The target is nitrogen regulatory protein P-II 1 from Aquificota.

Target sequence: MRMIIAYVNPEKVWDLKKKLFEIGAPGMSIDNFLGIGKPMAKYKEIMEKHGAIPKFFPKTRVEIVCEDEEVDEIVTAIVTTCKTGNYGDGKIFVLPVENAIRIRTGETGKDALR

Starting antibody Fv, numbered sequentially along each chain: VH: QVQLQQPGAELVKPGASVKLSCKASGYTDTSYAFNWVKQRPGQGLEWIGNIFPFSGDKNYNEKFKRKATLTVDTSSSTAYMQLSSLTSDDSAVYYCVRTRRIRKVEFYWGQGTLVTVSA VL: DIVMTQAAPSVSVTPGESVSISCRSSKSFVIIIGNSFVYWFLQRPGQSPQLLIYRASKRYSGVPDRFSGSGSGTAFTLRISRVEAEDVGVYYCLQLIAFLFTFGAGTKLELK

Folding the sequences together gives this model.
């Protein structure tokens, strides 16, 4: 089992929800997130132009838990939907998940993802 | 039961167009793509393209991008493929195929439509 | 562009013996699991293709255990042990990347 954590631009979220639904992706959770990343790498330019450290930028965090064999397809769907080629397109992290438990039934592992 | 219903045959003249249908039934409410596959007599399988019914997203094999036009009518759960400027090379069986690969791996094939291009 | 190559257009086998069918991809796709994008189908005469092996090595439900898949990277193999008359047909490999299908040309299994 793996957890996919994607930080994507909010304007891509509707398209991403549609694509993930269409491929039958497992249930997902989303959250509004404020982040700073690539702008930190351009810190000198930003300080010269604005005279201050840049604010955090909005990102939507998407979390999906899936089986190992499903990771590559879900990640591909996220990348193809959310990519513009510009700075700030976001990032995807893939984490191991030790176990999952369905609260209602006590089902564990991959049966809890169904 | 998941079923993909296709007409058995179409007879068409060179230079004309034909619109093939694929009606899905037996589904719970899923938005999986309709894929189209060509098979000439005694030949292999060629993927033509797909259409995602919810988003309307389309992908085409470059070889067929000028030959095939994919559409879907979500109210009837029916996908369509229009083949234009027909030649003898277009004589083939055309399958519609739907697949799910997340949570459970399934491939659903229609029975195919035999298209015959004849003067 | 991806090409799936099945070098042998046909194979002949004596009933009860084993045979292997090869498929090679022009490009390796590895993110986390690797080779998860390869599928094997059998098309019997007059029928639509049916799934045998998914994700390179996993048998589809109801497929006999004499069918097995292996391989990774760019080279994949379908092995059929104890070949039976019902195994006659054309075997296709499929690579399915980013919702795009690429079929091999097929390998016809014939009985001697």
């Amino acid at each position: 089992m793996r957890m996919i954590i994607a930080y994507v631009n909010p304007e891509k979220v509707w398209d991403l929800k549609k694509k993930l639904f269409e491929i039958g992706a497992p249930g997902m959770s989303i959250d509004n997130f404020l982040g700073i990343g690539k702008p930190m790498a351009k810190y000198k330019e930003i300080m010269e132009k604005h005279g201050a450290i840049p604010k955090f930028f909005p990102k939507t965090r998407v979390e999906i838990v899936c089986e190992d064999e499903e990771v590559d397809e879900i990640v591909t769907a996220i990348v193809t939907t959310c990519k513009t080629g510009n700075y700030g397109d976001g990032k995807i992290f893939v984490l191991p998940v030790e176990n999952a438990i369905r609260i209602r039934t006590g089902e564990t592992g991959k049966d809890a993802l169904r | 039961q998941v079923q993909l219903q296709q007409p058995g045959a179409e007879l068409v003249k060179p230079g004309a167009s034909v619109k093939l249908s694929c009606k899905a039934s037996g589904y719970t409410d899923t938005s999986y793509a309709f894929n189209w596959v060509k098979q000439r007599p005694g030949q292999g399988l060629e993927w033509i393209g797909n259409i995602f019914p919810f988003s309307g997203d389309k992908n085409y094999n470059e070889k067929f991008k000028r030959k095939a036009t994919l559409t879907v009518d979500t109210s009837s759960s029916t996908a369509y493929m229009q083949l234009s400027s027909l030649t003898s090379d277009d004589s083939a069986v055309y399958y519609c195929v739907r697949t799910r690969r997340i949570r459970k791996v399934e491939f659903y094939w229609g029975q195919g439509t035999l298209v015959t291009v004849s003067a | 562009d991806i090409v799936m190559t099945q070098a042998a257009p046909s194979v002949s086998v004596t009933p009860g013996e084993s045979v292997s069918i090869s498929c090679r991809s022009s490009k390796s796709f590895v993110i986390i699991i690797g080779n998860s994008f390869v599928y094997w189908f059998l098309q019997r005469p007059g029928q639509s293709p049916q799934l045998l092996i998914y994700r390179a090595s996993k048998r589809y439900s109801g497929v006999p255990d004499r069918f097995s898949g292996s391989g990774s990277g760019t080279a994949f193999t379908l092995r059929i042990s104890r070949v039976e008359a019902e195994d006659v047909g054309v075997y296709y490999c499929l690579q399915l990347i980013a919702f795009l299908f690429t079929f091999g040309a097929g390998t016809k299994l014939e009985l001697k």

All structures and outcomes here are computed, and none has been checked by experiment.

If we swap F to R at VH position 52, R to K at VH position 101 and F to K at VL position 37, the target is predicted to find the antibody a far looser partner. In the parent, the starting design, the two rings rest against target E22 and D72, and VH R101 forms a salt bridge with E73. Positive charges seem natural partners for these acids, yet no reliable pose emerges.

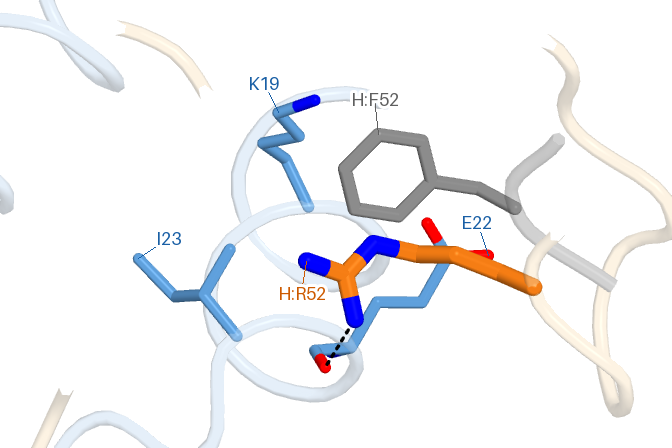
F to R at VH position 52 near target K19, E22 and I23, with the old side chain gray, the new one orange and the target blue. Throughout, dashed lines are the polar contacts of just the one model drawn; the description keeps to bonds found in a majority of the models.

Bottom line on S to A at VH position 31, I to K at VH position 102 and I to L at VL position 31: poorer predicted binding. The parent's VH I102, in CDR-H3, nestles among target G24, A25, P26, E70, E73 and I74. Lysine may be too polar there, but the variant cannot be placed with confidence and no swap is isolated.

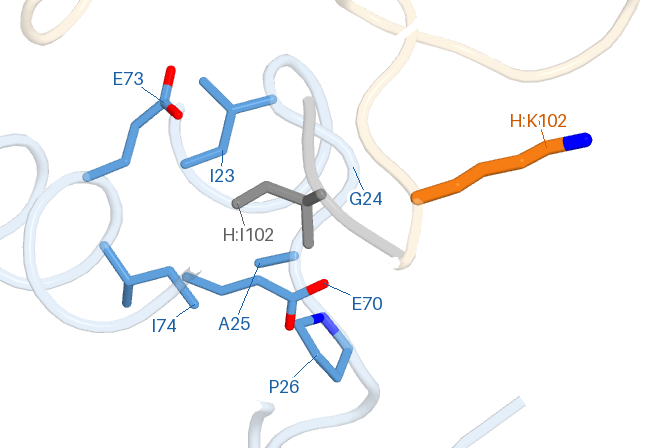
I to K at VH position 102, laid onto the parent's pose, with target G24, A25, P26 and I74.

Modelled binding after Y to S at VH position 32 and R to S at VH position 101 is far worse than the parent's. The pose becomes uncertain. Serine is presumably too short to replace either the ring against target I23 and G24 or the charge that reaches E73.

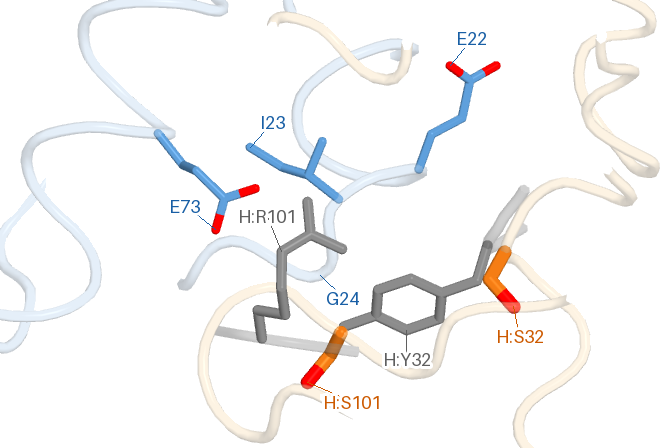
Y to S at VH position 32 and R to S at VH position 101, with target I23, G24 and E73.

Swapping F to D at VH position 54, R to N at VH position 101 and S to N at VL position 36 is likely a wash. VH D54 lies against target F21, while neither asparagine makes lasting contact. The bridge to E73 goes, but the antibody shifts and VH R103 pairs with target E67, perhaps compensating. We keep the parent.

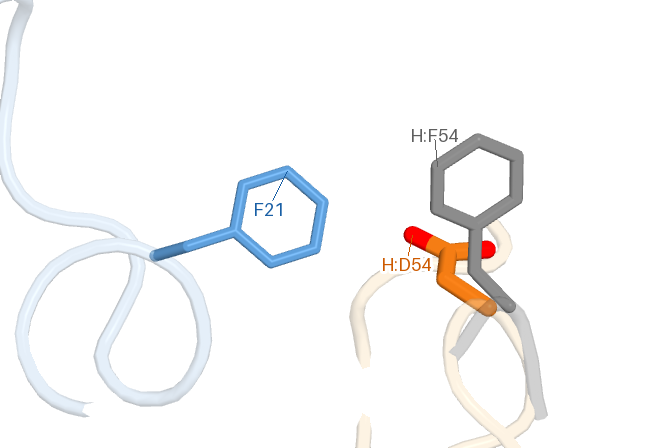
F to D at VH position 54 beside target F21, with the old binder laid onto the new pose.

The variant with I to L at VL position 31, N to T at VL position 35 and F to M at VL position 37 is expected to bind more strongly than the parent. All lie in CDR-L1. L31 settles against target D72 and V75, where isoleucine only grazed D72. T35 meets E69 and hydrogen-bonds to D72 through its backbone, and M37 contacts E73 instead of D72. The loop seems to fit this helix better, though the swaps share the credit. This becomes the parent.

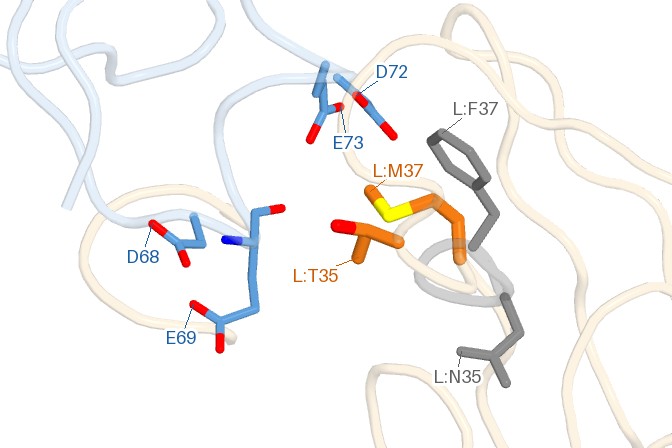
N to T at VL position 35 and F to M at VL position 37, with target E69, D72 and E73 and the old binder laid onto the new pose.

With F to I at VH position 52, R to D at VH position 103 and A to S at VL position 98, the target should find a much looser partner, by prediction. No dependable pose remains. The parent's VH R103 touches target P26 and makes a backbone hydrogen bond to E70, so an aspartate there may be repelled.

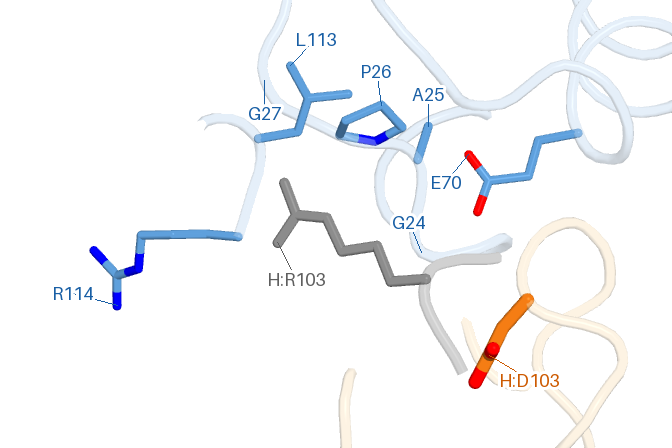
R to D at VH position 103, laid onto the parent's pose, with target G24, P26 and E70.

Bottom line on A to D at VL position 98: improved predicted binding. This CDR-L3 alanine only brushes target T76, whereas aspartate forms a salt bridge with K19. Elsewhere, VH D57 pairs with target K18 and VH S31 hydrogen-bonds to the backbone of F21, although VH F54 and S55 lose their backbone bonds to E22. The swap stands alone and earns the credit, probably by answering a nearby positive charge. We carry it forward.

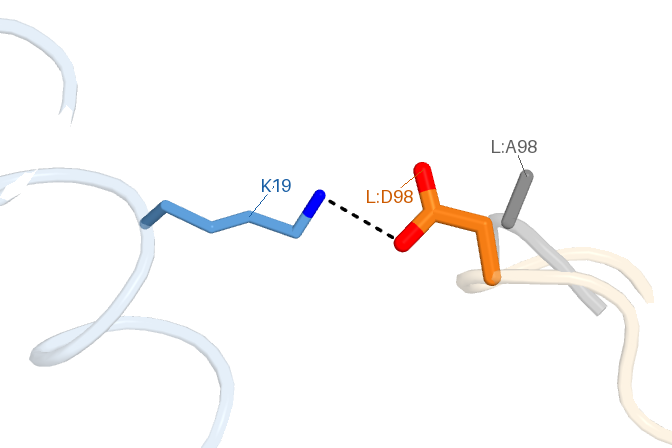
A to D at VL position 98 beside target K19, with the old binder laid onto the new pose.

After Y to D at VL position 54, R to Y at VL position 55 and D to E at VL position 98, computed binding falls far below the parent's. The pose is unresolved. In the parent, VL R55 bridges to target E69 and E73. Removing that charge while adding an acid next door plausibly turns attraction into repulsion.

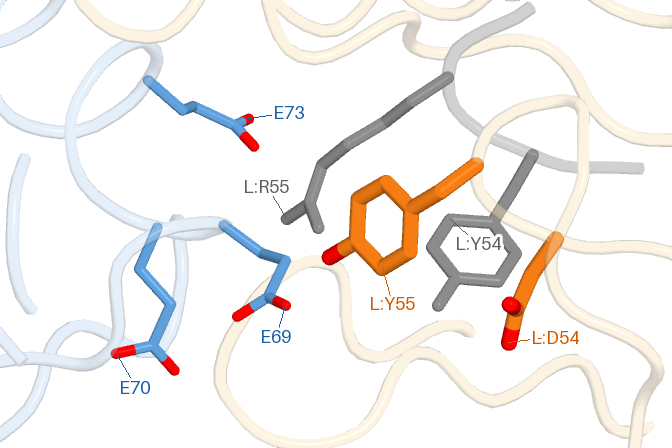
Y to D at VL position 54 and R to Y at VL position 55, with target E69, E70 and E73.

Swapping D to S at VH position 57 and I to L at VH position 102 is likely a large setback. VH S57 trades the bridge to target K18 for a hydrogen bond to K19. VH L102 adds contact with I74 and a backbone bond to I23, but the pose shifts and VL L31 leaves E73 and T76. Local gains can accompany a poorer overall fit.

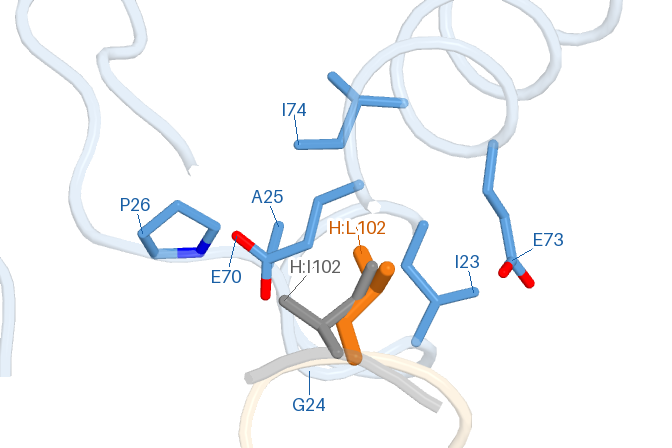
I to L at VH position 102, with target I23, G24, A25 and I74.

The variant with R to Y at VH position 103 and I to K at VL position 33 is predicted to bind more weakly than the parent. VH Y103 loses the backbone bond to target E70 and only skims the surface. VL K33 keeps its backbone bond to D72 and trades V75 for V71, but forms no salt bridge. Either swap could be responsible.

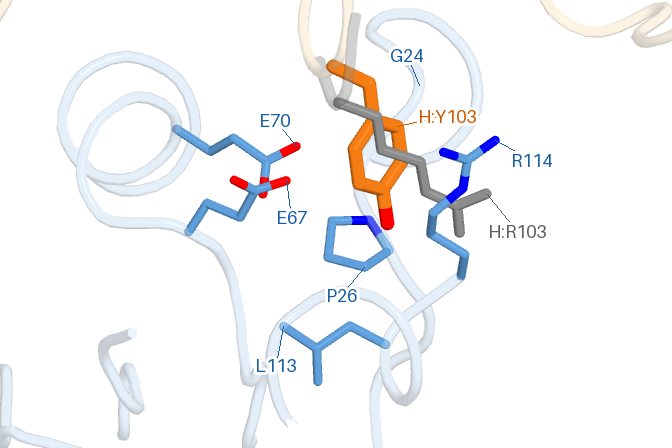
R to Y at VH position 103, with target G24, E67 and E70.

If D to S at VH position 57 is made alone, the model gives the target a looser partner. Serine holds no steady contact, and the bridge to target K18 disappears. That bridge appears to be worth more than relief from the repulsion between VH D57 and target E22.

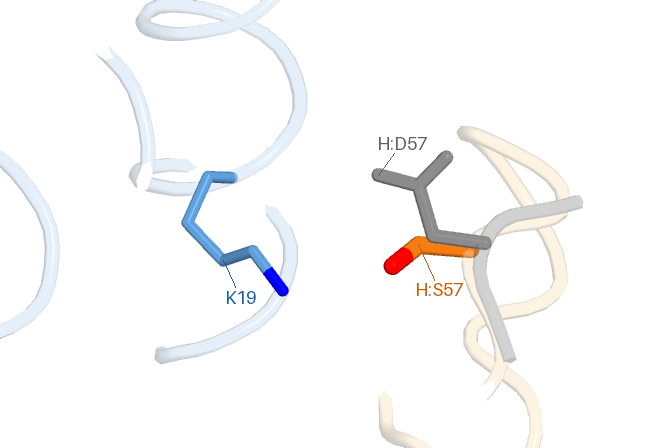
D to S at VH position 57 near target K19, with the old binder laid onto the new pose.

Bottom line on F to Y at VH position 52 and T to N at VL position 35: poorer expected binding. VH Y52 still rests against target E22. VL N35 keeps the backbone bond to D72 but loses threonine's side-chain bond and close fit there. VH S31 also loses its bond to target F21, so the cost may be spread across both chains.

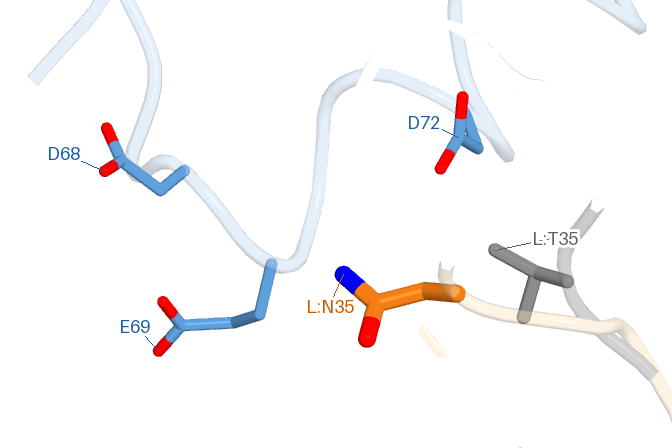
T to N at VL position 35, with target D68, E69 and D72.

Predicted binding after I to L at VH position 102 and I to L at VL position 33 is better than the parent's. VH L102 keeps isoleucine's contacts and adds target I74, while VL L33 holds D72 but lets go of V75. Moving the branch outward may improve the fit. Still, VH L102 fared badly alongside VH S57, and these modest contact changes do not fully explain the gain. Both leucines enter the new parent.

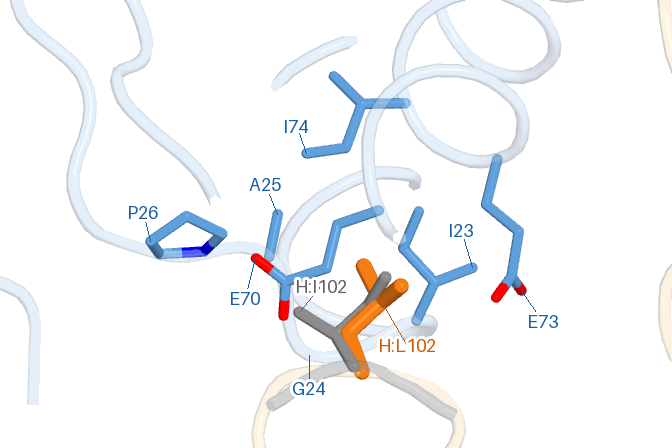
I to L at VH position 102, with target I23, G24, A25, E70, E73 and I74.

Swapping F to H at VH position 54 and I to V at VL position 32 likely makes no difference to binding. Histidine keeps a ring against target F21. Valine preserves the backbone bonds to D72 and T76 and the contact with V75, T76 and V79. The parent stays.

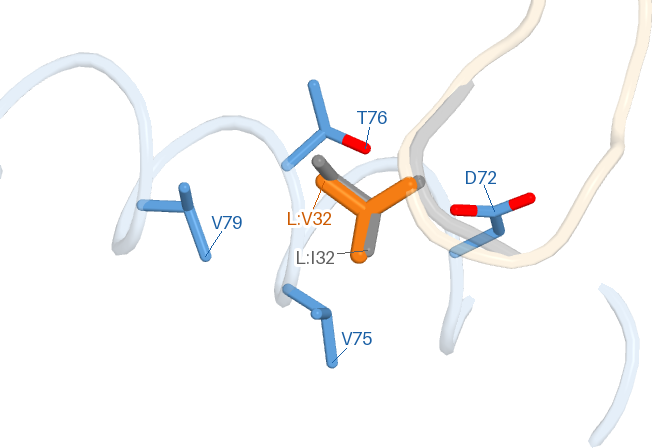
I to V at VL position 32, with target D72, V75, T76 and V79.

The variant with L to V at VH position 102, L to K at VL position 33 and G to R at VL position 34 is expected to bind far more weakly, and it has no trustworthy pose. Valine may underfill the site by target I74. The parent's VL L33 and G34 both bond to D72 through their backbones, an arrangement that replacing glycine could distort.

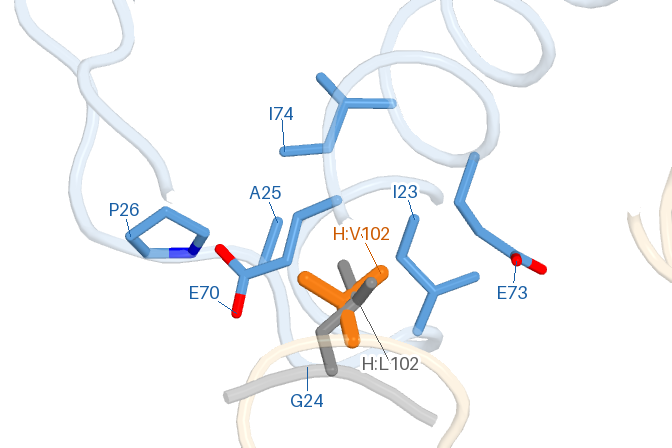
L to V at VH position 102, with target I23, G24, A25 and I74.

Given F to L at VH position 52, R to Y at VH position 101 and L to F at VL position 33, the target is predicted to find a far looser partner. VL F33 spreads onto target V71 and V75, and VH L52 still meets E22. However, VH Y101 cannot bridge to E73, and VH S31 and Y32 lose F21 and G24. The added hydrophobic contact apparently does not cover these losses.

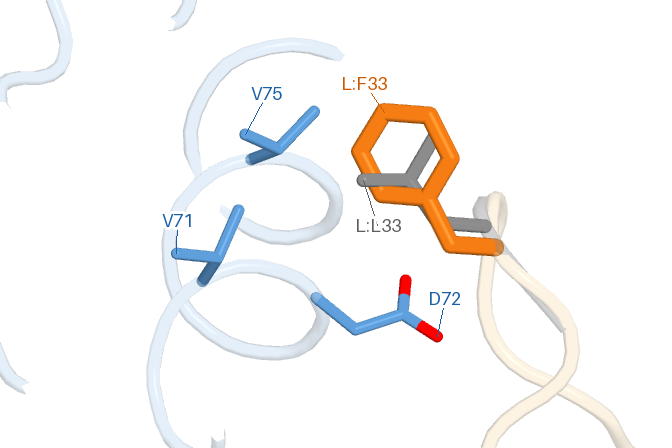
L to F at VL position 33, with target V71, D72 and V75.

Bottom line on S to M at VH position 31, L to E at VH position 102 and G to V at VL position 34: much poorer modelled binding. VH M31 loses target F21, and VL V34 loses the backbone bond to D72. VH E102 abandons its largely nonpolar, acid-rimmed site to pair with target R114. The antibody shifts, breaking the bridges from VH D57 to K18 and VH R101 to E73.

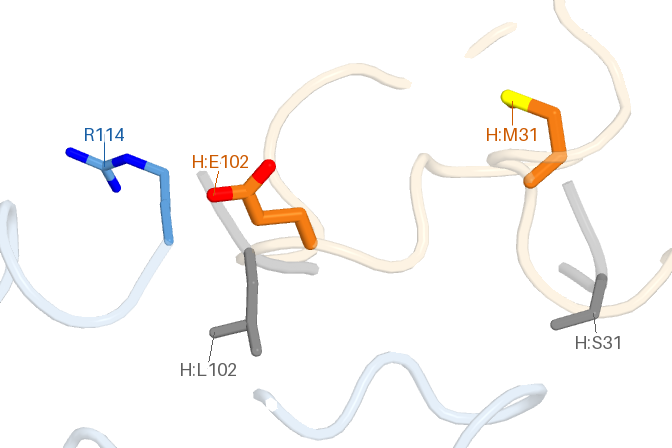
L to E at VH position 102 and S to M at VH position 31, with target R114 and the old binder laid onto the new pose.

The best design carries VH L102 and VL L31, L33, T35, M37 and D98. It is predicted to bind far better than the start, with a confidently modelled interface.

Final sequence: VH: QVQLQQPGAELVKPGASVKLSCKASGYTDTSYAFNWVKQRPGQGLEWIGNIFPFSGDKNYNEKFKRKATLTVDTSSSTAYMQLSSLTSDDSAVYYCVRTRRLRKVEFYWGQGTLVTVSA VL: DIVMTQAAPSVSVTPGESVSISCRSSKSFVLILGTSMVYWFLQRPGQSPQLLIYRASKRYSGVPDRFSGSGSGTAFTLRISRVEAEDVGVYYCLQLIDFLFTFGAGTKLELK

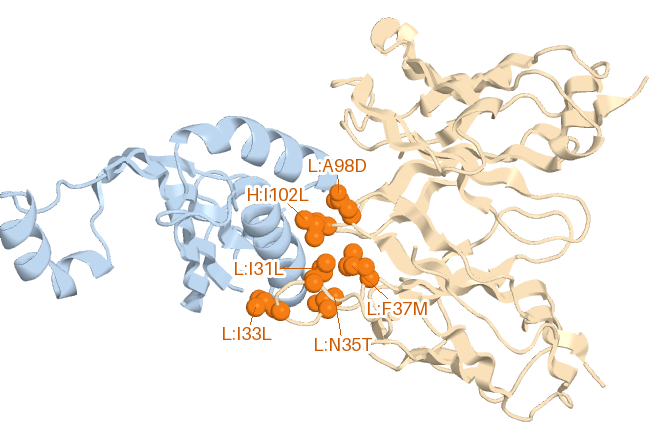
The whole final complex, with the target pale blue, the binder pale orange and side chains that differ from the start as orange spheres.

For this target, the predictions favor charges placed where they can pair. Acids at VL 98 and VH 57 meet target K19 and K18, and these have the clearest support, from single swaps. Arginines at VL 55 and VH 101 face target E69 and E73, although one shifted pose tolerates losing the latter.

They also favor leucine at VH 102, between target I23 to A25 and I74, and a CDR-L1 whose backbone grips target D72. That loop does well with leucines at VL 31 and 33, isoleucine or valine at 32, glycine at 34, threonine at 35 and methionine at 37. VH S31, Y32 and F52 cover target F21, G24 and E22, with VH R103 beside E70.

The predictions argue against charged residues at VH 102, bulk at VL 34, acids facing target E69 and E70, and adding positive charge merely because the surface is acidic. These warnings come from combined swaps, so they remain inferences.